Designing a minibinder against ribonuclease VapC

The starting design is a 69-residue minibinder that lays its second helix across a mostly helical face of VapC, a ribonuclease from Actinomycetes.

Target: MQYLVDTSALIRIIRGQVDPAWERVVAEGRIAICEPVLRETMTVARKREYEALQDSLLEAYPWVDVPKPTWDYVRAMGGDLAKHSMHDMFSVADYLVAAVAIHLKLTVLHNDKDFVAAAAVFPQLEQKSVMETPDPA

Starting binder: MRRFEFMNRFRSYLRKLIEFFLSFLSSSSDSSSDDDEEEAQRILKRLLSRLLIFLILFDDDDDDDDEEE

Predicted structure:
């Protein structure tokens, strides 16, 4: 497990709008999801497909819990972003994805320039755009 | 028959087929003791689940989207 995927990148992967090399990365279980991402992704589900979509996402992607210490990271991140007038940039889900990734030393996989901007403030935040090619094995 | 309706029935058939193979793989992996076999089965389950996700989200793209009004 190498990546924690943000909803913006997950949607691109699902739609097949990424470099084919990512298909192997997903198949090898190197891209994980967490609850905030699952919650955002599930908002697109029709009610009759809700359970099937959720079960399939949980089967397709390794799971990462949001550990309790993550909330301390979120508070600190909010304060640091505020020093740069960027405190309205992240949603709650963005905060949680970034904080979990920092805590577990995962790279945030995204299609959202907000993560690029945040990484300039938080060097501990590793991030990669899903629109790039995967790192070599 | 409209092309749209034919494609929707085909997608429904594919979805049921994928769900069948996923159920089969889950039963087989429960009995496997070989680590390489378990890894191959996990990879295959991830691939089939991703295809199922695609079919769920874009199944009946025109019909389901139209029906949500």
């Amino acid at each position: 497990m190498q990546y924690l995927v943000d909803t913006s990148a997950l949607i691109r992967i699902i739609r097949g709008q990424v470099d084919p090399a990512w298909e192997r990365v997903v198949a090898e279980g190197r891209i994980a999801i967490c609850e905030p991402v699952l919650r955002e992704t599930m908002t697109v589900a029709r009610k009759r497909e809700y359970e099937a979509l959720q079960d399939s996402l949980l089967e397709a992607y390794p799971w990462v819990d949001v550990p309790k210490p993550t909330w301390d990271y979120v508070r600190a991140m909010g304060g640091d972003l505020a020093k740069h007038s960027m405190h309205d940039m992240f949603s709650v889900a963005d905060y949680l994805v970034a904080a979990v990734a920092i805590h577990l030393k995962l790279t945030v996989l995204h299609n959202d320039k907000d993560f690029v901007a945040a990484a300039a403030v938080f060097p501990q935040l590793e991030q990669k755009s899903v629109m790039e090619t995967p790192d070599p094995a | 028959m409209r092309r749209f309706e034919f494609m929707n029935r085909f997608r429904s058939y594919l979805r049921k087929l994928i769900e069948f193979f996923l159920s089969f793989l889950s039963s087989s992996s429960d009995s496997s003791s070989d680590d390489d076999e378990e890894e191959a089965q996990r990879i295959l389950k991830r691939l089939l689940s991703r295809l199922l996700i695609f079919l769920i989200l874009f199944d009946d793209d025109d019909d389901d989207d139209d029906e949500e009004e």

Every structure and outcome here is computed, and no binding has been measured. Target residues are always labelled as such; all others belong to the binder.

Ile53, Ile56 and Leu57 cover a hydrophobic patch around target Ile14 and Leu53. Ile43 and Leu47 flank target Ala27, whose backbone accepts a hydrogen bond from Arg46. Salt bridges join Arg15 to target Glu49, Lys45 to target Glu59, and Arg50 to target Glu23. This design is the first running best.

1. Q: Can I order p.Leu17Phe + p.Phe20Ile + p.Leu57Val without worrying about losing binding? A: Yes, predicted binding improves, and this becomes the running best. In the first helix, positions 17 and 20 previously made no lasting contact; now both meet target Glu23, and Ile20 also reaches target Arg24. Val57 keeps target Ile14 and trades target Leu53 for target Arg15. Recruiting the first helix may outweigh the loss of the binder's Arg15 salt bridge.

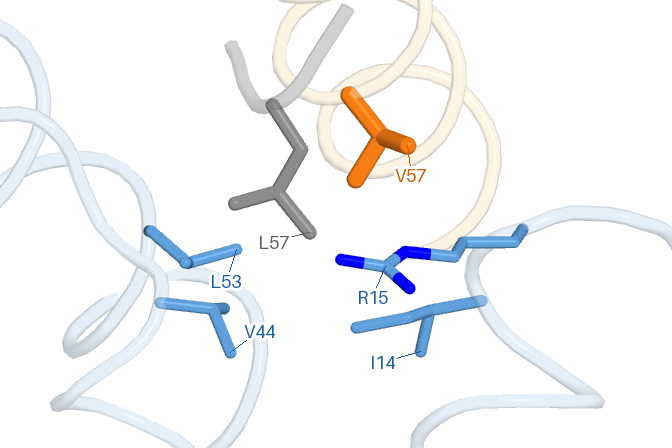
p.Leu57Val beside target Ile14, Arg15 and Leu53, with the old side chain gray, the new one orange and target residues blue. Throughout, dashed lines are the polar contacts of just the one model drawn; the text follows the consensus of the predictions, so the two can differ.

2. Q: Is p.Tyr13Gly + p.Glu19Trp + p.Ile56Phe harmful or helpful to the complex? A: Very harmful in the model, which finds no reliable placement for the binder. Tyr13 lay against target Glu23, Glu19 grazed target Arg24, and Ile56 fitted among target Glu49, Ala52 and Leu53. Glycine may weaken the helix, or the new rings may crowd the interface.

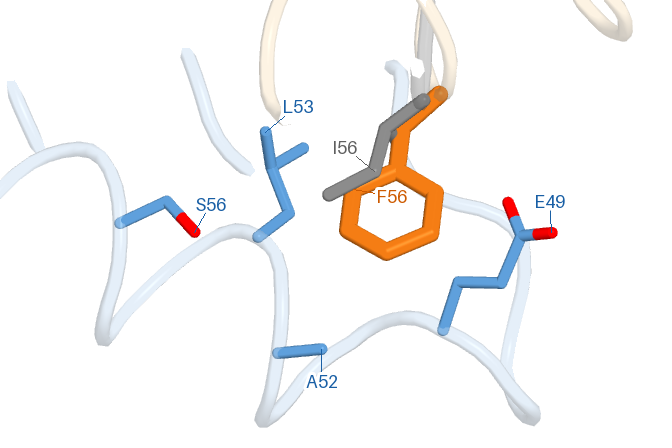
p.Ile56Phe with target Glu49, Ala52 and Leu53.

3. Q: Is my colleague right that p.Lys16Arg + p.Ser49Ala + p.Arg50Met binds more poorly than the running best? A: No, it is predicted to bind much more strongly, and it becomes the running best. Met50 gives up arginine's salt bridge to target Glu23 but lies along that residue and target Val26 and Ala27. Arg16 takes over the bridge while staying against target Pro20. Ala49 keeps serine's contacts and favors a helix. Plausibly, charge and nonpolar surface are both better placed.

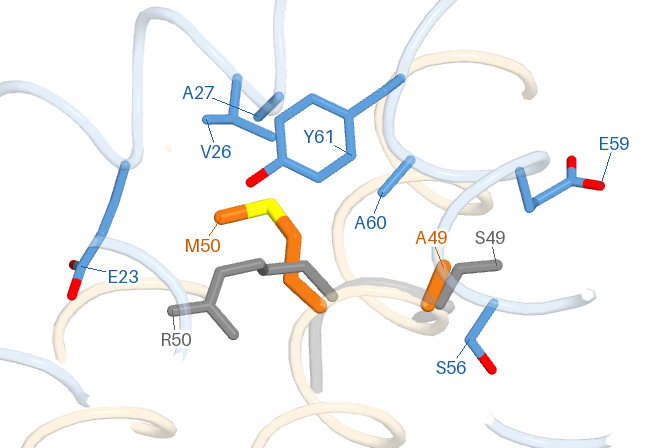
p.Arg50Met + p.Ser49Ala with target Glu23, Val26, Ala27, Ser56, Glu59 and Ala60.

4. Q: Is p.Arg15Glu + p.Phe58Val + p.Asp60Lys safe to order? A: Yes, computed binding holds steady, and the running best stays. Position 15 has no lasting contact before or after. Val58 loses the ring's contact with target Arg15, and Lys60 only brushes target Arg46 and Glu49. Phe58 appears dispensable.

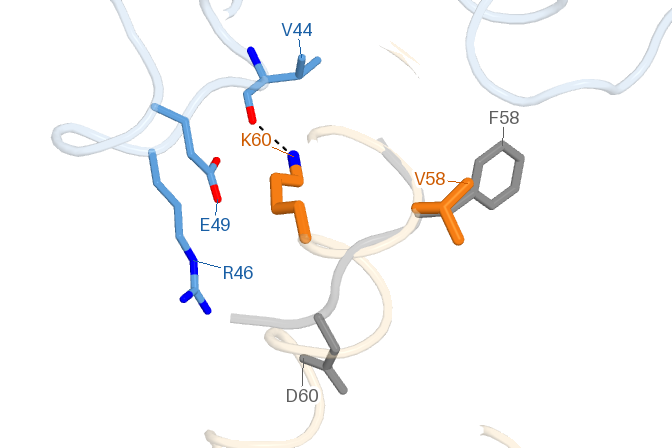
p.Asp60Lys + p.Phe58Val near target Val44, Arg46 and Glu49, with the old binder overlaid on the new pose.

5. Q: Does p.Ala49Val + p.Leu52Tyr + p.Phe58Lys harm or help? A: It greatly harms predicted binding. Val49 meets target Ser56, Glu59 and Ala60 as alanine did, Tyr52 reaches target Ala52, and Lys58 lets go of target Arg15. The contacts do not explain so large a drop, though branched valine may fit poorly where alanine sat.

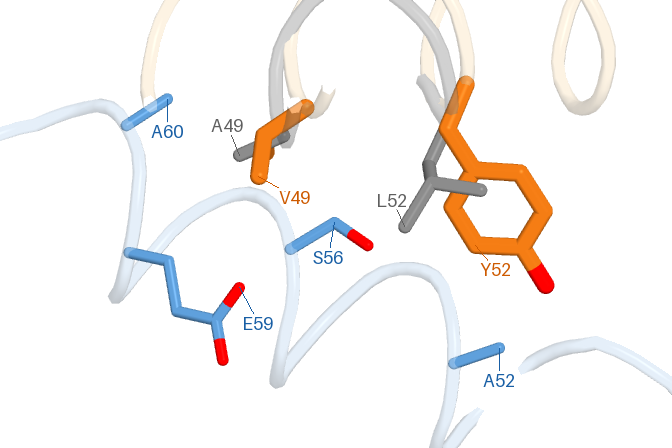
p.Ala49Val + p.Leu52Tyr with target Ala52, Ser56, Glu59 and Ala60.

6. Q: My colleague thinks p.Tyr13Lys + p.Arg16Phe + p.Arg46Lys weakens binding. Is that true? A: Yes, the model has it far weaker. Phe16 cannot form a salt bridge with target Glu23, though Lys13 supplies one. Lys46 hydrogen-bonds to the backbone of target Ala60 instead of target Ala27, and Leu47 loses that alanine too. Keeping the charges is apparently not enough.

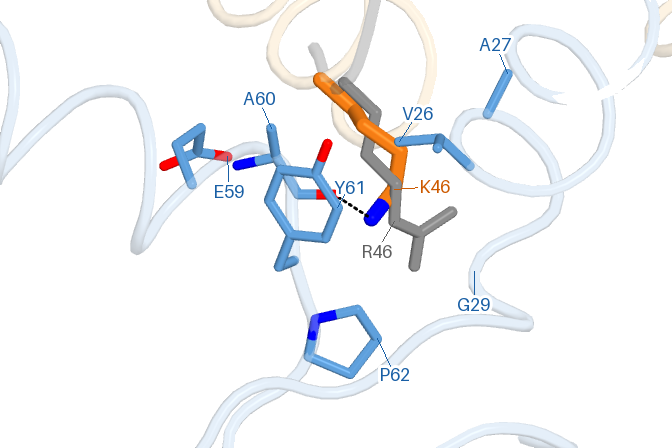
p.Arg46Lys with target Ala27, Gly29 and Ala60.

7. Q: Can I order p.Val57Leu + p.Phe58Tyr + p.Asp64Glu without losing binding? A: Yes, binding is expected to stay about level; the running best is unchanged. Leu57 keeps target Ile14, positions 57 and 58 both release target Arg15, and Glu64 just skims target Arg46. This edge seems tolerant.

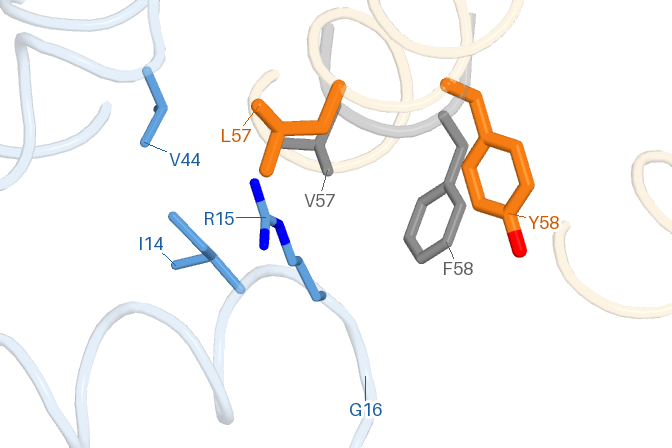
p.Val57Leu + p.Phe58Tyr near target Ile14 and Arg15.

8. Q: Is p.Ile20Arg + p.Phe58Ile + p.Asp64Ser harmful or helpful? A: Strongly harmful, by prediction. Arg20 loses target Glu23 and stays beside target Arg24, which no longer hydrogen-bonds to Ser23. Like charges may be repelling. Ile58 leaves target Arg15 and Ser64 hardly engages, but both positions have tolerated other substitutions.

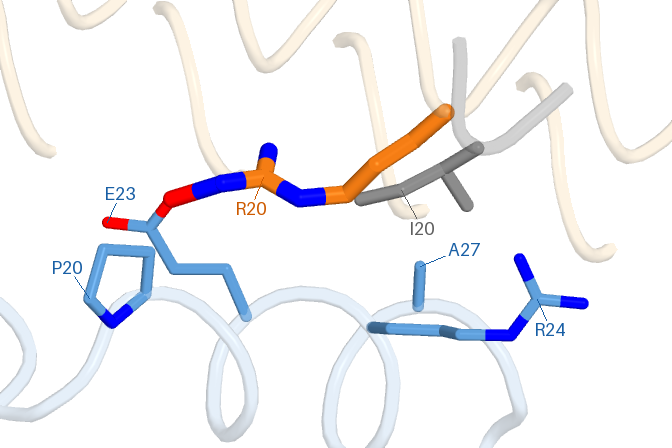
p.Ile20Arg with target Glu23 and Arg24.

9. Q: Does p.Phe17Val + p.Met50Arg + p.Ile56Leu bind more poorly, as my colleague suspects? A: Yes, far more poorly in the model. Val17 falls short of target Glu23. Arg50 reclaims the salt bridge to that glutamate, Arg16 loses it, and methionine's cover of target Val26 and Ala27 disappears. Leu56 keeps isoleucine's partners, so the other substitutions are likelier causes.

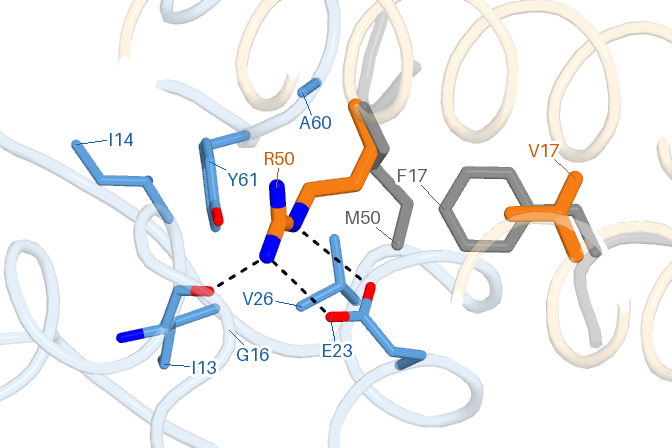
p.Met50Arg + p.Phe17Val with target Ile13, Ile14, Glu23 and Val26.

10. Q: Can I safely order p.Arg46Phe + p.Leu47Thr + p.Ile53Met? A: No, predicted binding drops sharply, leaving no trustworthy model of the complex. Phenylalanine cannot make Arg46's hydrogen bond, threonine offers target Ala27 less nonpolar surface, and Ile53 was central to the hydrophobic patch. Any of these could be responsible.

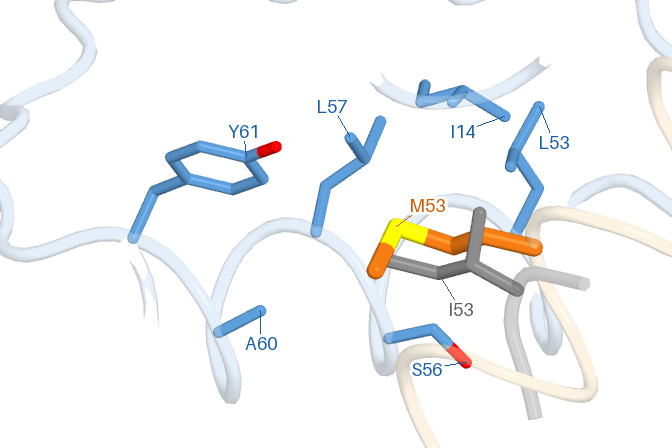
p.Ile53Met with target Ile14, Leu53, Ser56 and Leu57.

11. Q: Does p.Ser23Ala + p.Leu47Ile + p.Ile56Val hurt or help the complex? A: It hurts, with a plain fall in computed binding. Ala23 lacks the hydroxyl that bonded to target Arg24, Ile47 scarcely reaches target Ala27, and the shorter Val56 loses target Ala52. Small losses probably add up.

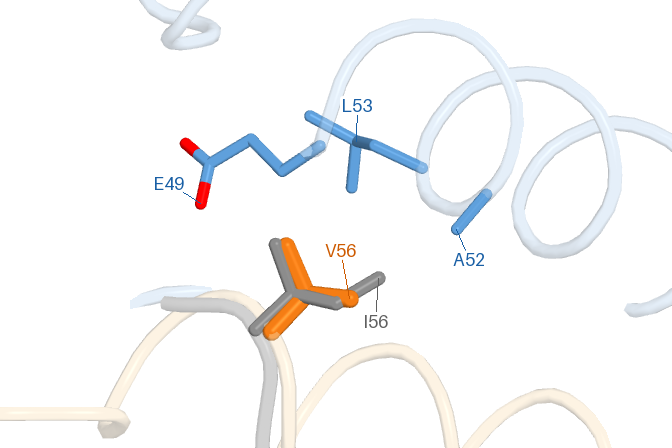
p.Ile56Val with target Glu49, Ala52 and Leu53.

12. Q: Is my colleague right to expect poorer binding from p.Arg16Phe + p.Phe17Arg + p.Met50Trp? A: Yes, the prediction is much worse, and the binder's position is uncertain. All the replaced side chains surrounded target Glu23. Phe16 removes a charged partner, and rigid tryptophan may not fit where flexible methionine lay.

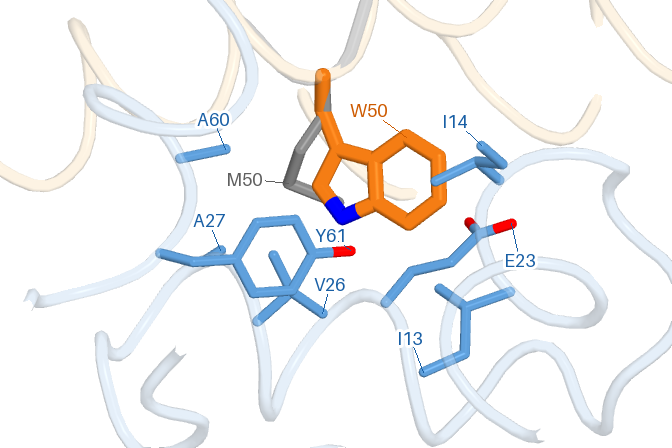
p.Met50Trp with target Glu23, Val26 and Ala27.

13. Q: Can I order p.Phe17His + p.Ile43Tyr + p.Phe58Ile without worry? A: No, modelled binding falls steeply. His17 still meets target Glu23, Tyr43 keeps target Ala27 and adds target Glu28, and Ile58 loses target Arg15. The contacts leave this unexplained, although positions 17 and 43 both become more polar.

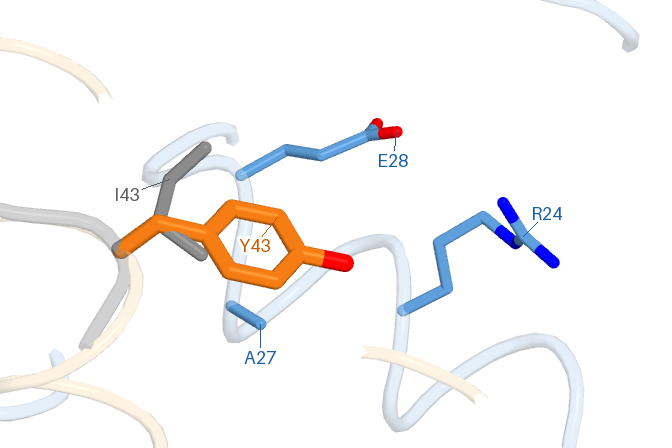
p.Ile43Tyr with target Ala27 and Glu28.

14. Q: Is p.Arg46Lys + p.Met50Phe + p.Phe58Leu harmful or helpful? A: Very harmful to predicted binding. Lys46 loses the backbone hydrogen bond, Phe50 shifts toward target Ala60 and Tyr61, and Leu58 only grazes target Arg15. Positions 43, 46, 47 and 50 all let go of target Ala27, which probably matters most.

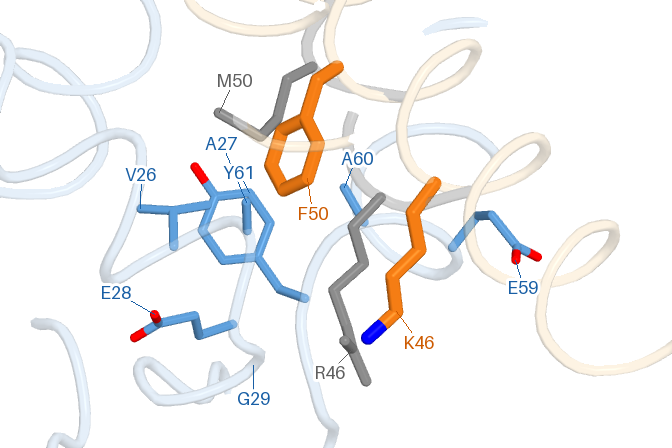
p.Arg46Lys + p.Met50Phe with target Val26, Ala27, Ala60 and Tyr61.

15. Q: My colleague says p.Arg16Ser + p.Arg46Leu + p.Asp64Phe binds less well. Do you agree? A: Yes, it is predicted to be far weaker, with no dependable binding arrangement. Serine cannot replace the salt bridge to target Glu23, nor leucine the hydrogen bond to target Ala27. Asp64 had no lasting contact, so suspicion falls on the lost arginines.

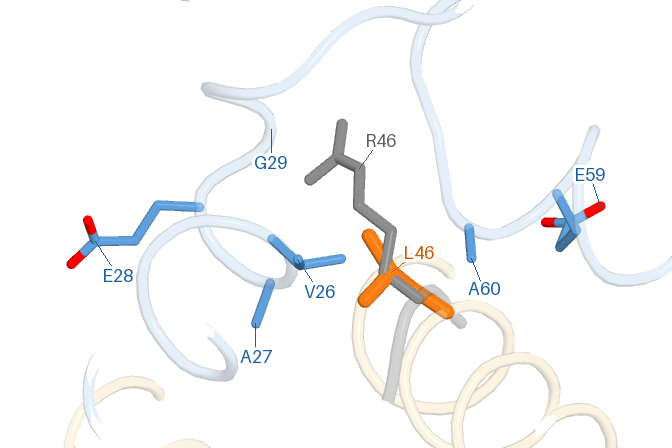
p.Arg46Leu with target Ala27, Gly29 and Ala60.

16. Q: Can I order p.Lys45Arg + p.Leu55Val + p.Asp60Lys without losing binding? A: Yes, binding is expected to improve, and this becomes the running best. Arg45 forms a salt bridge with target Glu59, which Lys45 was merely touching. Lys60 rests against target Val44 and hydrogen-bonds to its backbone, despite the like charge of nearby target Arg15. Position 55 stays out of contact. Lys60 also appeared in neutral variant 4, without that bond, so its share of the gain is unclear.

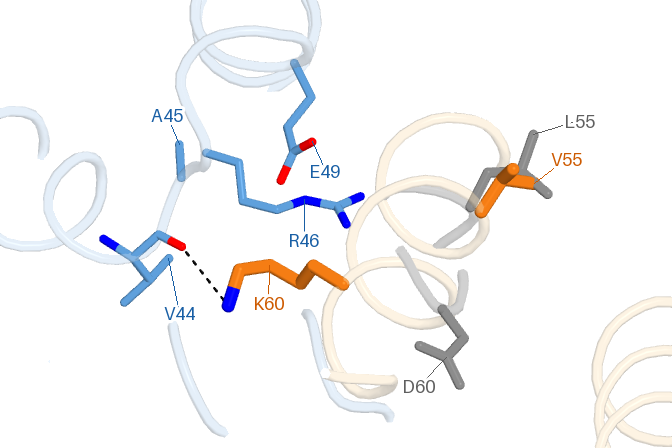
p.Asp60Lys + p.Leu55Val near target Val44, Arg46 and Glu49, with the old binder overlaid on the new pose.

The overall best is variant 16, which also carries the substitutions of variants 1 and 3. It has a confidently modelled interface and is predicted to bind far better than the start.

Final binder: MRRFEFMNRFRSYLRRFIEIFLSFLSSSSDSSSDDDEEEAQRILRRLLAMLLIFVIVFDKDDDDDDEEE

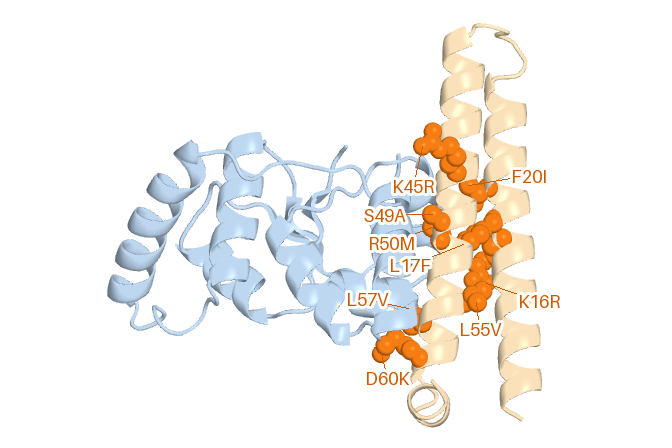
The final complex, with the target pale blue, the binder pale orange and side chains that differ from the start as orange spheres.

What does this target want? Substitutions came in groups, so single-position preferences remain inferences. The predictions favor aliphatic side chains over the hydrophobic patch: Ile53, Ile56, and valine or leucine at 57. Around target Ala27 they favor Ile43, Leu47, flexible Met50 and the backbone hydrogen bond of Arg46, with a small alanine nearby at 49. Target Glu23 is best served by Arg16, surrounded by Tyr13, Phe17 and Ile20. Ser23 bonds to target Arg24, and Arg45 pairs with target Glu59.

Positions 15, 58 and 64 look more forgiving. The predictions argue against replacing Arg46, even with lysine, removing the positive charge at 16, placing arginine at 20, or putting arginine or an aromatic ring at 50.